# Side-chain changes in a nanobody against HypA

The target was hydrogenase maturation factor HypA from Desulfovibrionales: MHELSIAQSLLALIEDEMAKHGKEKLITVKVRHGRLSSVVPEALSMAFEVMTADSRLAGAALVMEETPVLLRCRDCSREFTPDPPTAAFAPCPGCGQELGHTVVSGRELYIEYLELE

The starting nanobody, numbered sequentially like the target, was: AVQLQASGGGFVQPGGSLRLSCAASGFTDYIKQMGWFRQAPGKEREFVSAIYIGTGDTYYADSVKGRFTISRDNSKNTVYLQMNSLRAEDTATYYCAAAELLGGSDVLRPYWGQGTQVTVSS

The predicted pose of the binder on its target:
Amino acid sequence: MHELSIAQSLLALIEDEMAKHGKEKLITVKVRHGRLSSVVPEALSMAFEVMTADSRLAGAALVMEETPVLLRCRDCSREFTPDPPTAAFAPCPGCGQELGHTVVSGRELYIEYLELE
Amino acid sequence: AVQLQASGGGFVQPGGSLRLSCAASGFTDYIKQMGWFRQAPGKEREFVSAIYIGTGDTYYADSVKGRFTISRDNSKNTVYLQMNSLRAEDTATYYCAAAELLGGSDVLRPYWGQGTQVTVSS
Repeated sequence: MHELSIAQSLLALIEDEMAKHGKEKLITVKVRHGRLSSVVPEALSMAFEVMTADSRLAGAALVMEETPVLLRCRDCSREFTPDPPTAAFAPCPGCGQELGHTVVSGRELYIEYLELE
Repeated sequence: AVQLQASGGGFVQPGGSLRLSCAASGFTDYIKQMGWFRQAPGKEREFVSAIYIGTGDTYYADSVKGRFTISRDNSKNTVYLQMNSLRAEDTATYYCAAAELLGGSDVLRPYWGQGTQVTVSS
């Protein structure tokens, strides 16, 4: 259900953009998503396919790319990507701080580009 | 605020099993990740396992892969750590942790529970 609602929102944005440019055919949608967005890529792809199956958007490719989690240390400002991806609990490699890191990237969910005809 | 309650620790012989539980209460809507850490006497706290609440993706320290399994209940307010094939080196206080990311904040806010003791003794 969460991914269905997201797909619905993406389709509204896509259709609005197509109307602005006078385009009738969607070729590709490129979506960037972060792990902290809580999006399951396979579920979103399925929701998108179901919702477009009987529309002018049928056959469009949904391409998804995950953005890694990037944190900034509260104490020393070093930017790092946790390994393993334990985000909130990763100690800063520079000073060891485990608490209160700032999320620089990894929470996003957006259309990076569209290919239209 | 979020509060975490860990339970399920105990005494077990080598090769035995235990299941830890961590229940989150309070305002839990923005929890993104939950996990388990452990600390043995005289050692630093170490990562054991984590699960992303939204995606269900799981992660494990190398020392526990294949023996421990993290999971969550349907409500996503409780996580479990199934510990199989326990060894003496698994003896530690096990801490549940959660990470919160509020909609208007860029700061991951950690919460720690009280520890639960696991003792593996022959």

All structures and binding effects described here were computed, not measured.

## 1. Q33→Y/L101→D

Q33→Y/L101→D was predicted to reduce affinity sharply. In the starting nanobody, Q33 in CDR1 hydrogen-bonded to the backbone of target P85, while L101 in CDR3 lay against target V103 and R107. The variant could not be placed reliably, so losing either the bond or the nonpolar contact was only a possible cause.

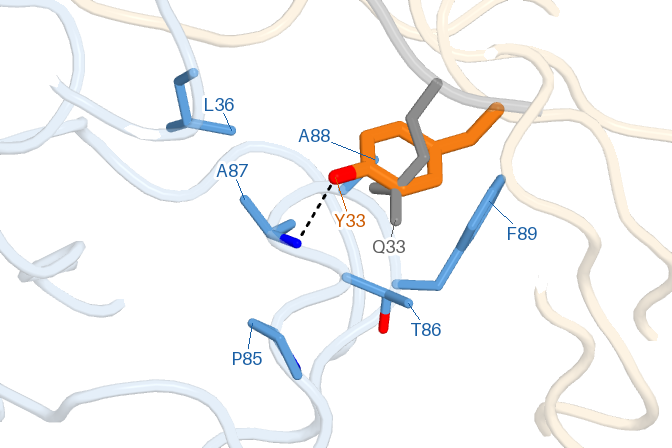
Q33→Y near target P85, T86 and F89, with the old side chain gray, the new one orange and target residues blue. In every panel, a dashed line is a polar contact in that particular model; only those that persist from model to model count as bonds in the text.

## 2. Q33→R/D106→G

With Q33→R/D106→G, modelled binding worsened greatly. D106 in CDR3 had formed a salt bridge with target R107 and a backbone hydrogen bond with target V103. No dependable complex emerged, but glycine may have loosened the loop, or arginine may have fitted poorly in glutamine's place.

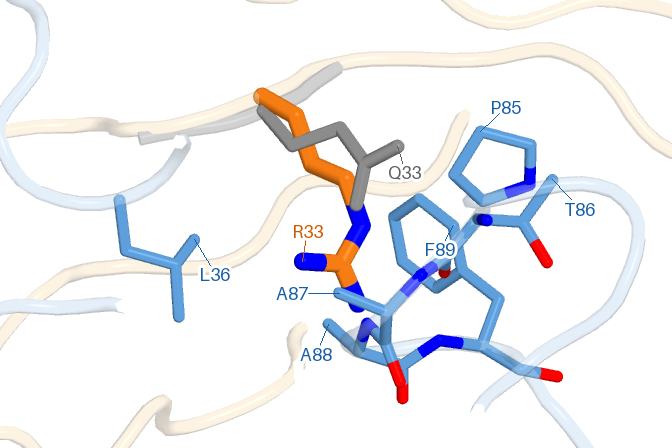
Q33→R, overlaid on the earlier pose, near target P85 and T86.

## 3. Y52→L

When Y52→L was introduced, the computed verdict was essentially no change. Leucine at this CDR2 position kept the contact with target R35 but lost tyrosine's bond to the backbone of target P85, while framework W112 gained contact with target L99. That bond appeared dispensable, and the starting design was retained.

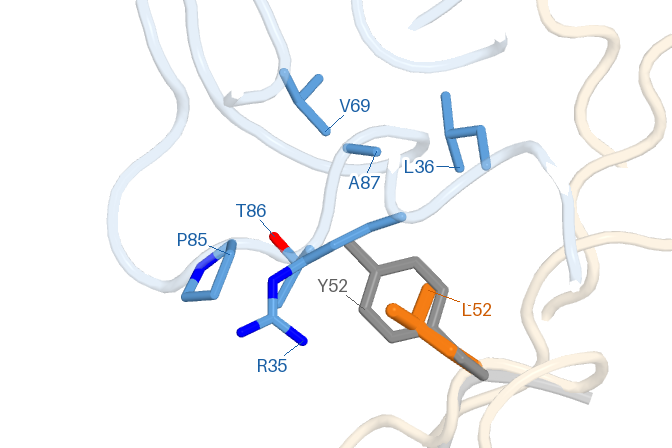
Y52→L beside target R35, L36 and P85.

## 4. Y52→F/A98→R

Given Y52→F/A98→R, the variant was expected to fall short of the starting design. Phenylalanine removed a hydroxyl, and arginine replaced a CDR3 alanine that only grazed target F89. Since leucine had been tolerated at 52, the bulky, charged arginine was a plausible cause, but it was not tested alone and the pose was uncertain.

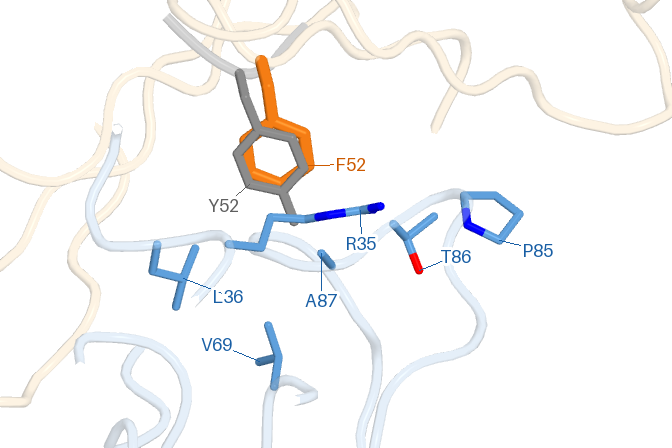
Y52→F beside target R35 and P85.

## 5. D106→L/L108→A

D106→L/L108→A was a strongly affinity-reducing pair in the predictions. L108 in CDR3 had rested on target A88 and V103, pairing its backbone with target H101. Alanine shortened that side chain, while leucine at 106 removed the charge facing target R107. Without a trustworthy structure, either loss could have mattered.

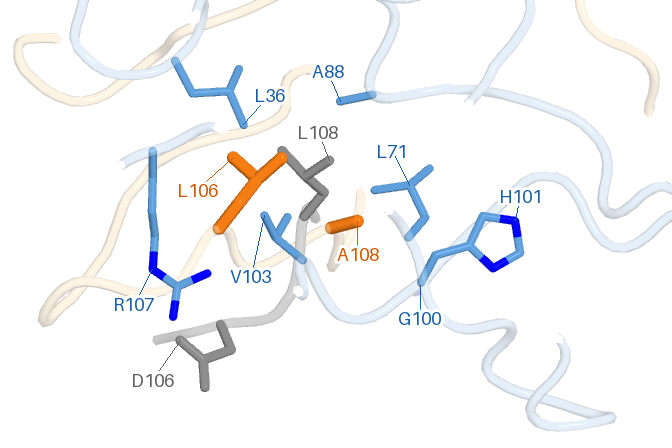
D106→L/L108→A near target A88, H101, V103 and R107.

## 6. Y59→F

With Y59→F, predicted binding held. This CDR2 residue lost its hydrogen bond and packing with target R35, but the ring stayed on target P85 and reached P84. Aromatic contact with the prolines seemed sufficient, though the change was not kept.

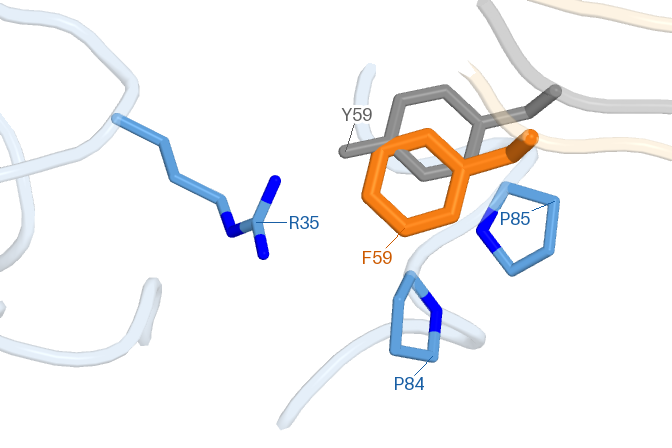
Y59→F beside target R35, P84 and P85.

## 7. M34→Y/G54→Q

For M34→Y/G54→Q, the modelled verdict was about the same binding. Tyrosine in CDR1 only brushed target F89, where methionine had made no steady contact. Glutamine in CDR2 settled against target S38, which glycine had scarcely reached. The added contact brought no evident benefit, and neither change was retained.

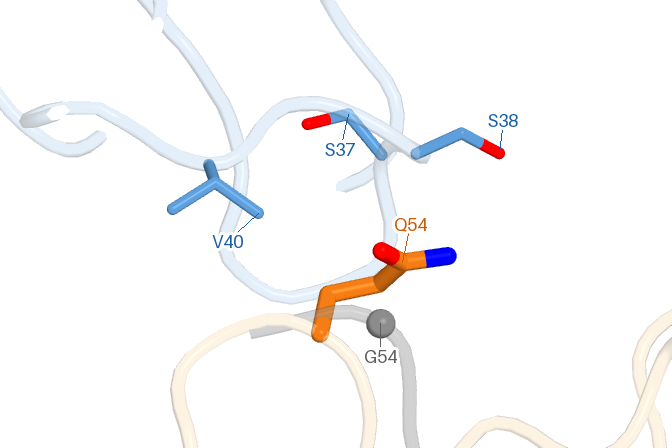
G54→Q near target S37, S38 and V40.

## 8. D106→H/V107→T

Given D106→H/V107→T, the variant was expected to roughly equal the starting design, which stayed in place. Histidine kept the backbone bond to target V103 and replaced the salt bridge to target R107 with a hydrogen bond and packing. Threonine met target H101 and T102 instead of G100. A negative charge at 106 therefore seemed optional.

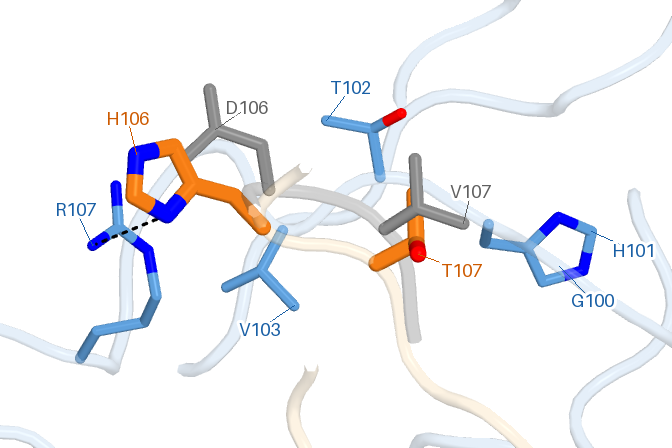
D106→H/V107→T along target G100 to V103 and R107.

## 9. Y52→W/G104→D

Y52→W/G104→D was predicted to enhance affinity greatly and became the best design so far. Tryptophan kept the contact with target R35, spread onto L36, P84 and A87, and bonded to the backbone of P84 instead of P85. Binder K32 and L108 also gained contacts with target L36.

Position 104 in CDR3 had no steady contact before or after. The broad indole may have filled this largely nonpolar patch better, although neither change was tested alone.

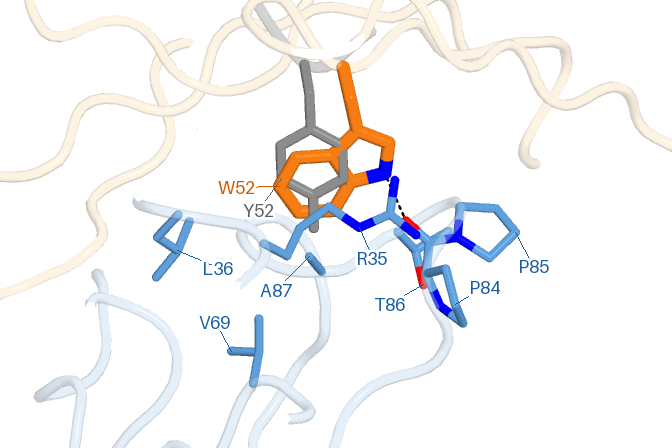
Y52→W among target R35, L36, P84 and A87.

## 10. L108→V

With L108→V alone, computed binding worsened greatly. Leucine had touched target L36 and A88 while its backbone bonded to target H101. The variant gave no reliable pose, but the shorter, beta-branched valine plausibly failed to fill the same hydrophobic space.

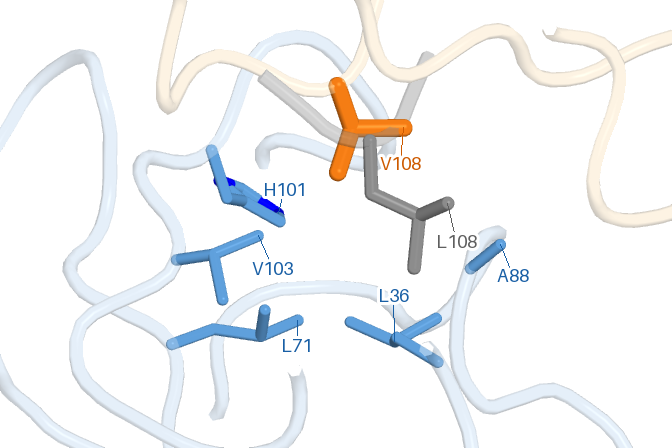
L108→V among target L36, L71, A88 and V103.

## 11. G103→P/V107→W

When G103→P/V107→W was introduced, the predicted verdict was improvement, and both CDR3 changes were carried forward. Tryptophan retained valine's contacts with target R74 and G100 and added a hydrogen bond to the backbone of target L99. Proline only skimmed target R107, which gained bonds to the backbones of binder L102 and S105 but lost its salt bridge with D106. The indole's new bond, a stiffer loop, or both may have helped.

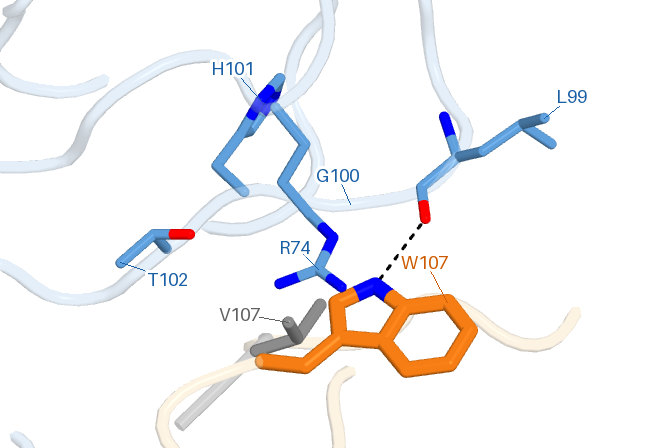
V107→W beside target R74, L99 and G100.

## 12. Q33→F/W107→S

Given Q33→F/W107→S, the variant was expected to fall far short of the best design so far. Phenylalanine still touched target A88 and F89 but could not supply the hydrogen bond that Q33 now made to A88's backbone. Serine bonded to the backbone of target G100 but gave up target R74 and L99. Either loss could have contributed.

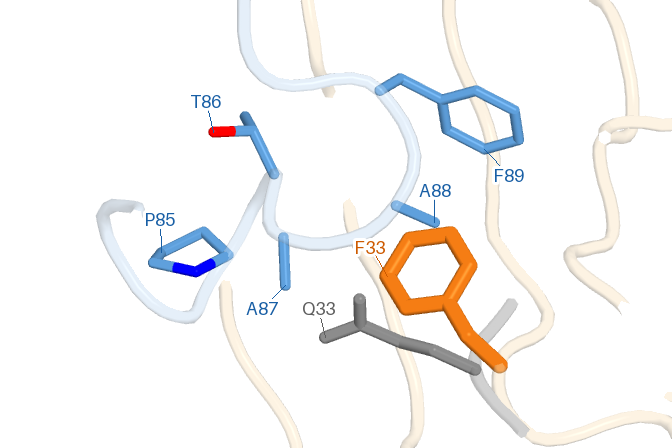
Q33→F near target A88 and F89.

## 13. L101→T/S105→D

L101→T/S105→D was an affinity-reducing pair in the model. Leucine had covered target L36, V103 and R107, whereas threonine hardly reached the last two. Aspartate preserved serine's backbone bond to target R107. Lost hydrophobic packing offered an explanation, though a cost from the new charge could not be excluded.

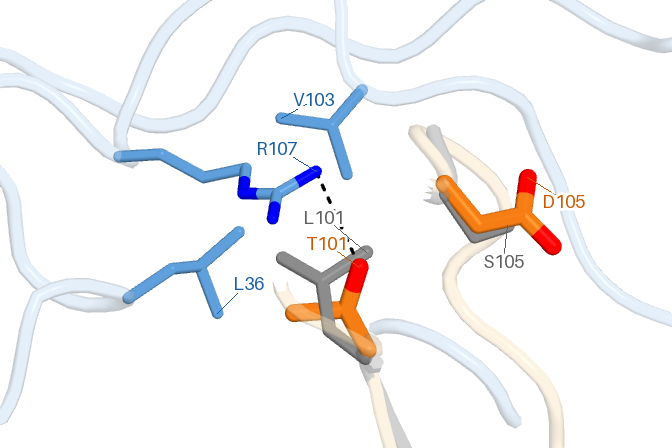
L101→T/S105→D near target L36, V103 and R107.

## 14. W107→T/L108→V

With W107→T/L108→V, predicted binding worsened severely. Threonine kept only the contact with target G100. Valine maintained the backbone bond to target H101 but lost leucine's packing against target L36, A88 and V103. Together with variant 10, this suggested that backbone pairing could not make up for a shorter side chain at 108.

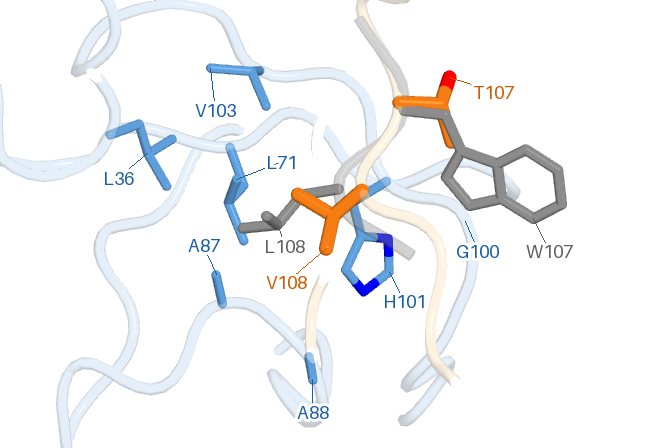
W107→T/L108→V near target L36, A88, G100 and H101.

## 15. Q33→V/W107→V

For Q33→V/W107→V, the computed verdict was impairment. V33 still touched target F89, and V107 still touched target R74 and G100, but the hydrogen bonds to the backbones of target A88 and L99 disappeared. Binder D106 also lost its salt bridge with target R74. Packing alone apparently did not replace these polar interactions.

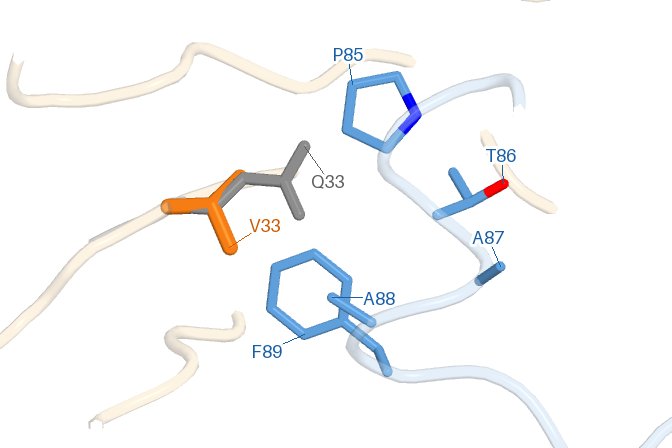
Q33→V near target A88 and F89.

## 16. G54→A

Given G54→A, the variant was expected to surpass the best design so far, and the change was kept. Alanine's methyl rested on target S38, which glycine had only grazed. Binder Y59 gained a bond to target R35, and binder P110 reached target A88. Glutamine had also touched S38 without benefit, in a different background, so alanine may have helped partly by steadying CDR2.

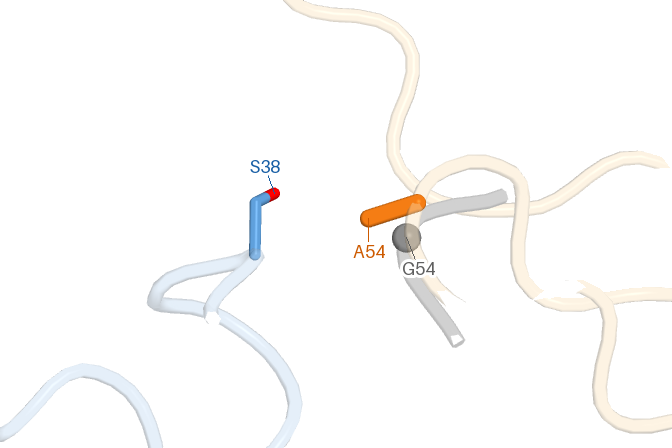
G54→A beside target S38.

## 17. A99→F/L108→I

A99→F/L108→I was predicted to reduce affinity greatly. Phenylalanine in CDR3 extended alanine's contact with target F89 to target A88 and L99. Isoleucine kept the backbone bond to target H101 but lost target L36 and A87, and binder Q33, R45 and F47 also lost contacts. The larger ring may have displaced its neighbors, or isoleucine's branching may have fitted poorly.

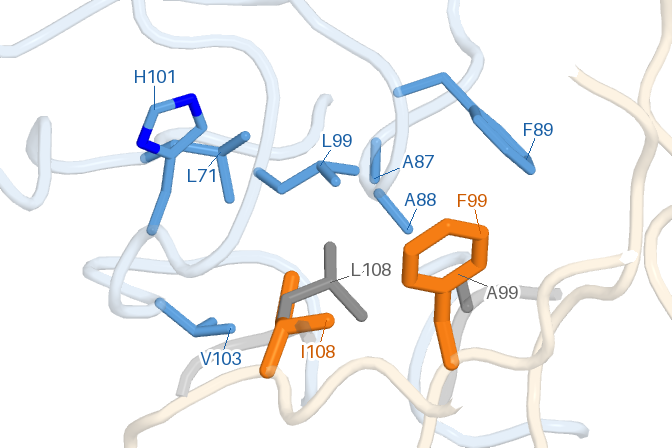
A99→F/L108→I among target A88, F89, L99 and V103.

## The resulting design and what HypA favors

Variant 16 was the best overall, with far better predicted binding than the start. It carried Y52→W/G54→A/G103→P/G104→D/V107→W.

Its sequence was: AVQLQASGGGFVQPGGSLRLSCAASGFTDYIKQMGWFRQAPGKEREFVSAIWIATGDTYYADSVKGRFTISRDNSKNTVYLQMNSLRAEDTATYYCAAAELLPDSDWLRPYWGQGTQVTVSS

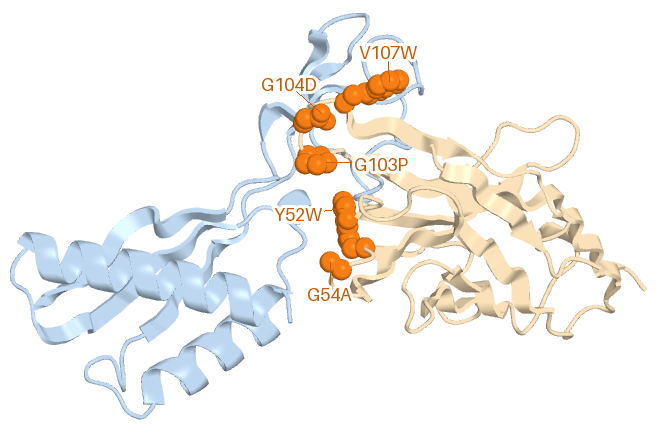
The final complex, with the target pale blue, the binder pale orange and side chains that differ from the start as orange spheres.

The predictions favored a CDR3 that paired its backbone with target H101 and V103 and placed leucines at binder positions 101 and 108 against target L36 and V103. The evidence was clearest for L108. They also favored a small alanine at 54 and, within paired changes, tryptophan at 52 against target R35 and L36 and at 107 against target R74 and G100. Glutamine at 33 supplied a hydrogen bond to the target backbone, while binder F37, A97, A99, P110 and W112 gathered around target F89.

The hydroxyl of binder Y59 and the charge of D106 appeared optional in the starting design. The predictions argued against shortening L108, and against pairs that replaced Q33, shrank W107, made 101 polar or put bulk at 98 or 99.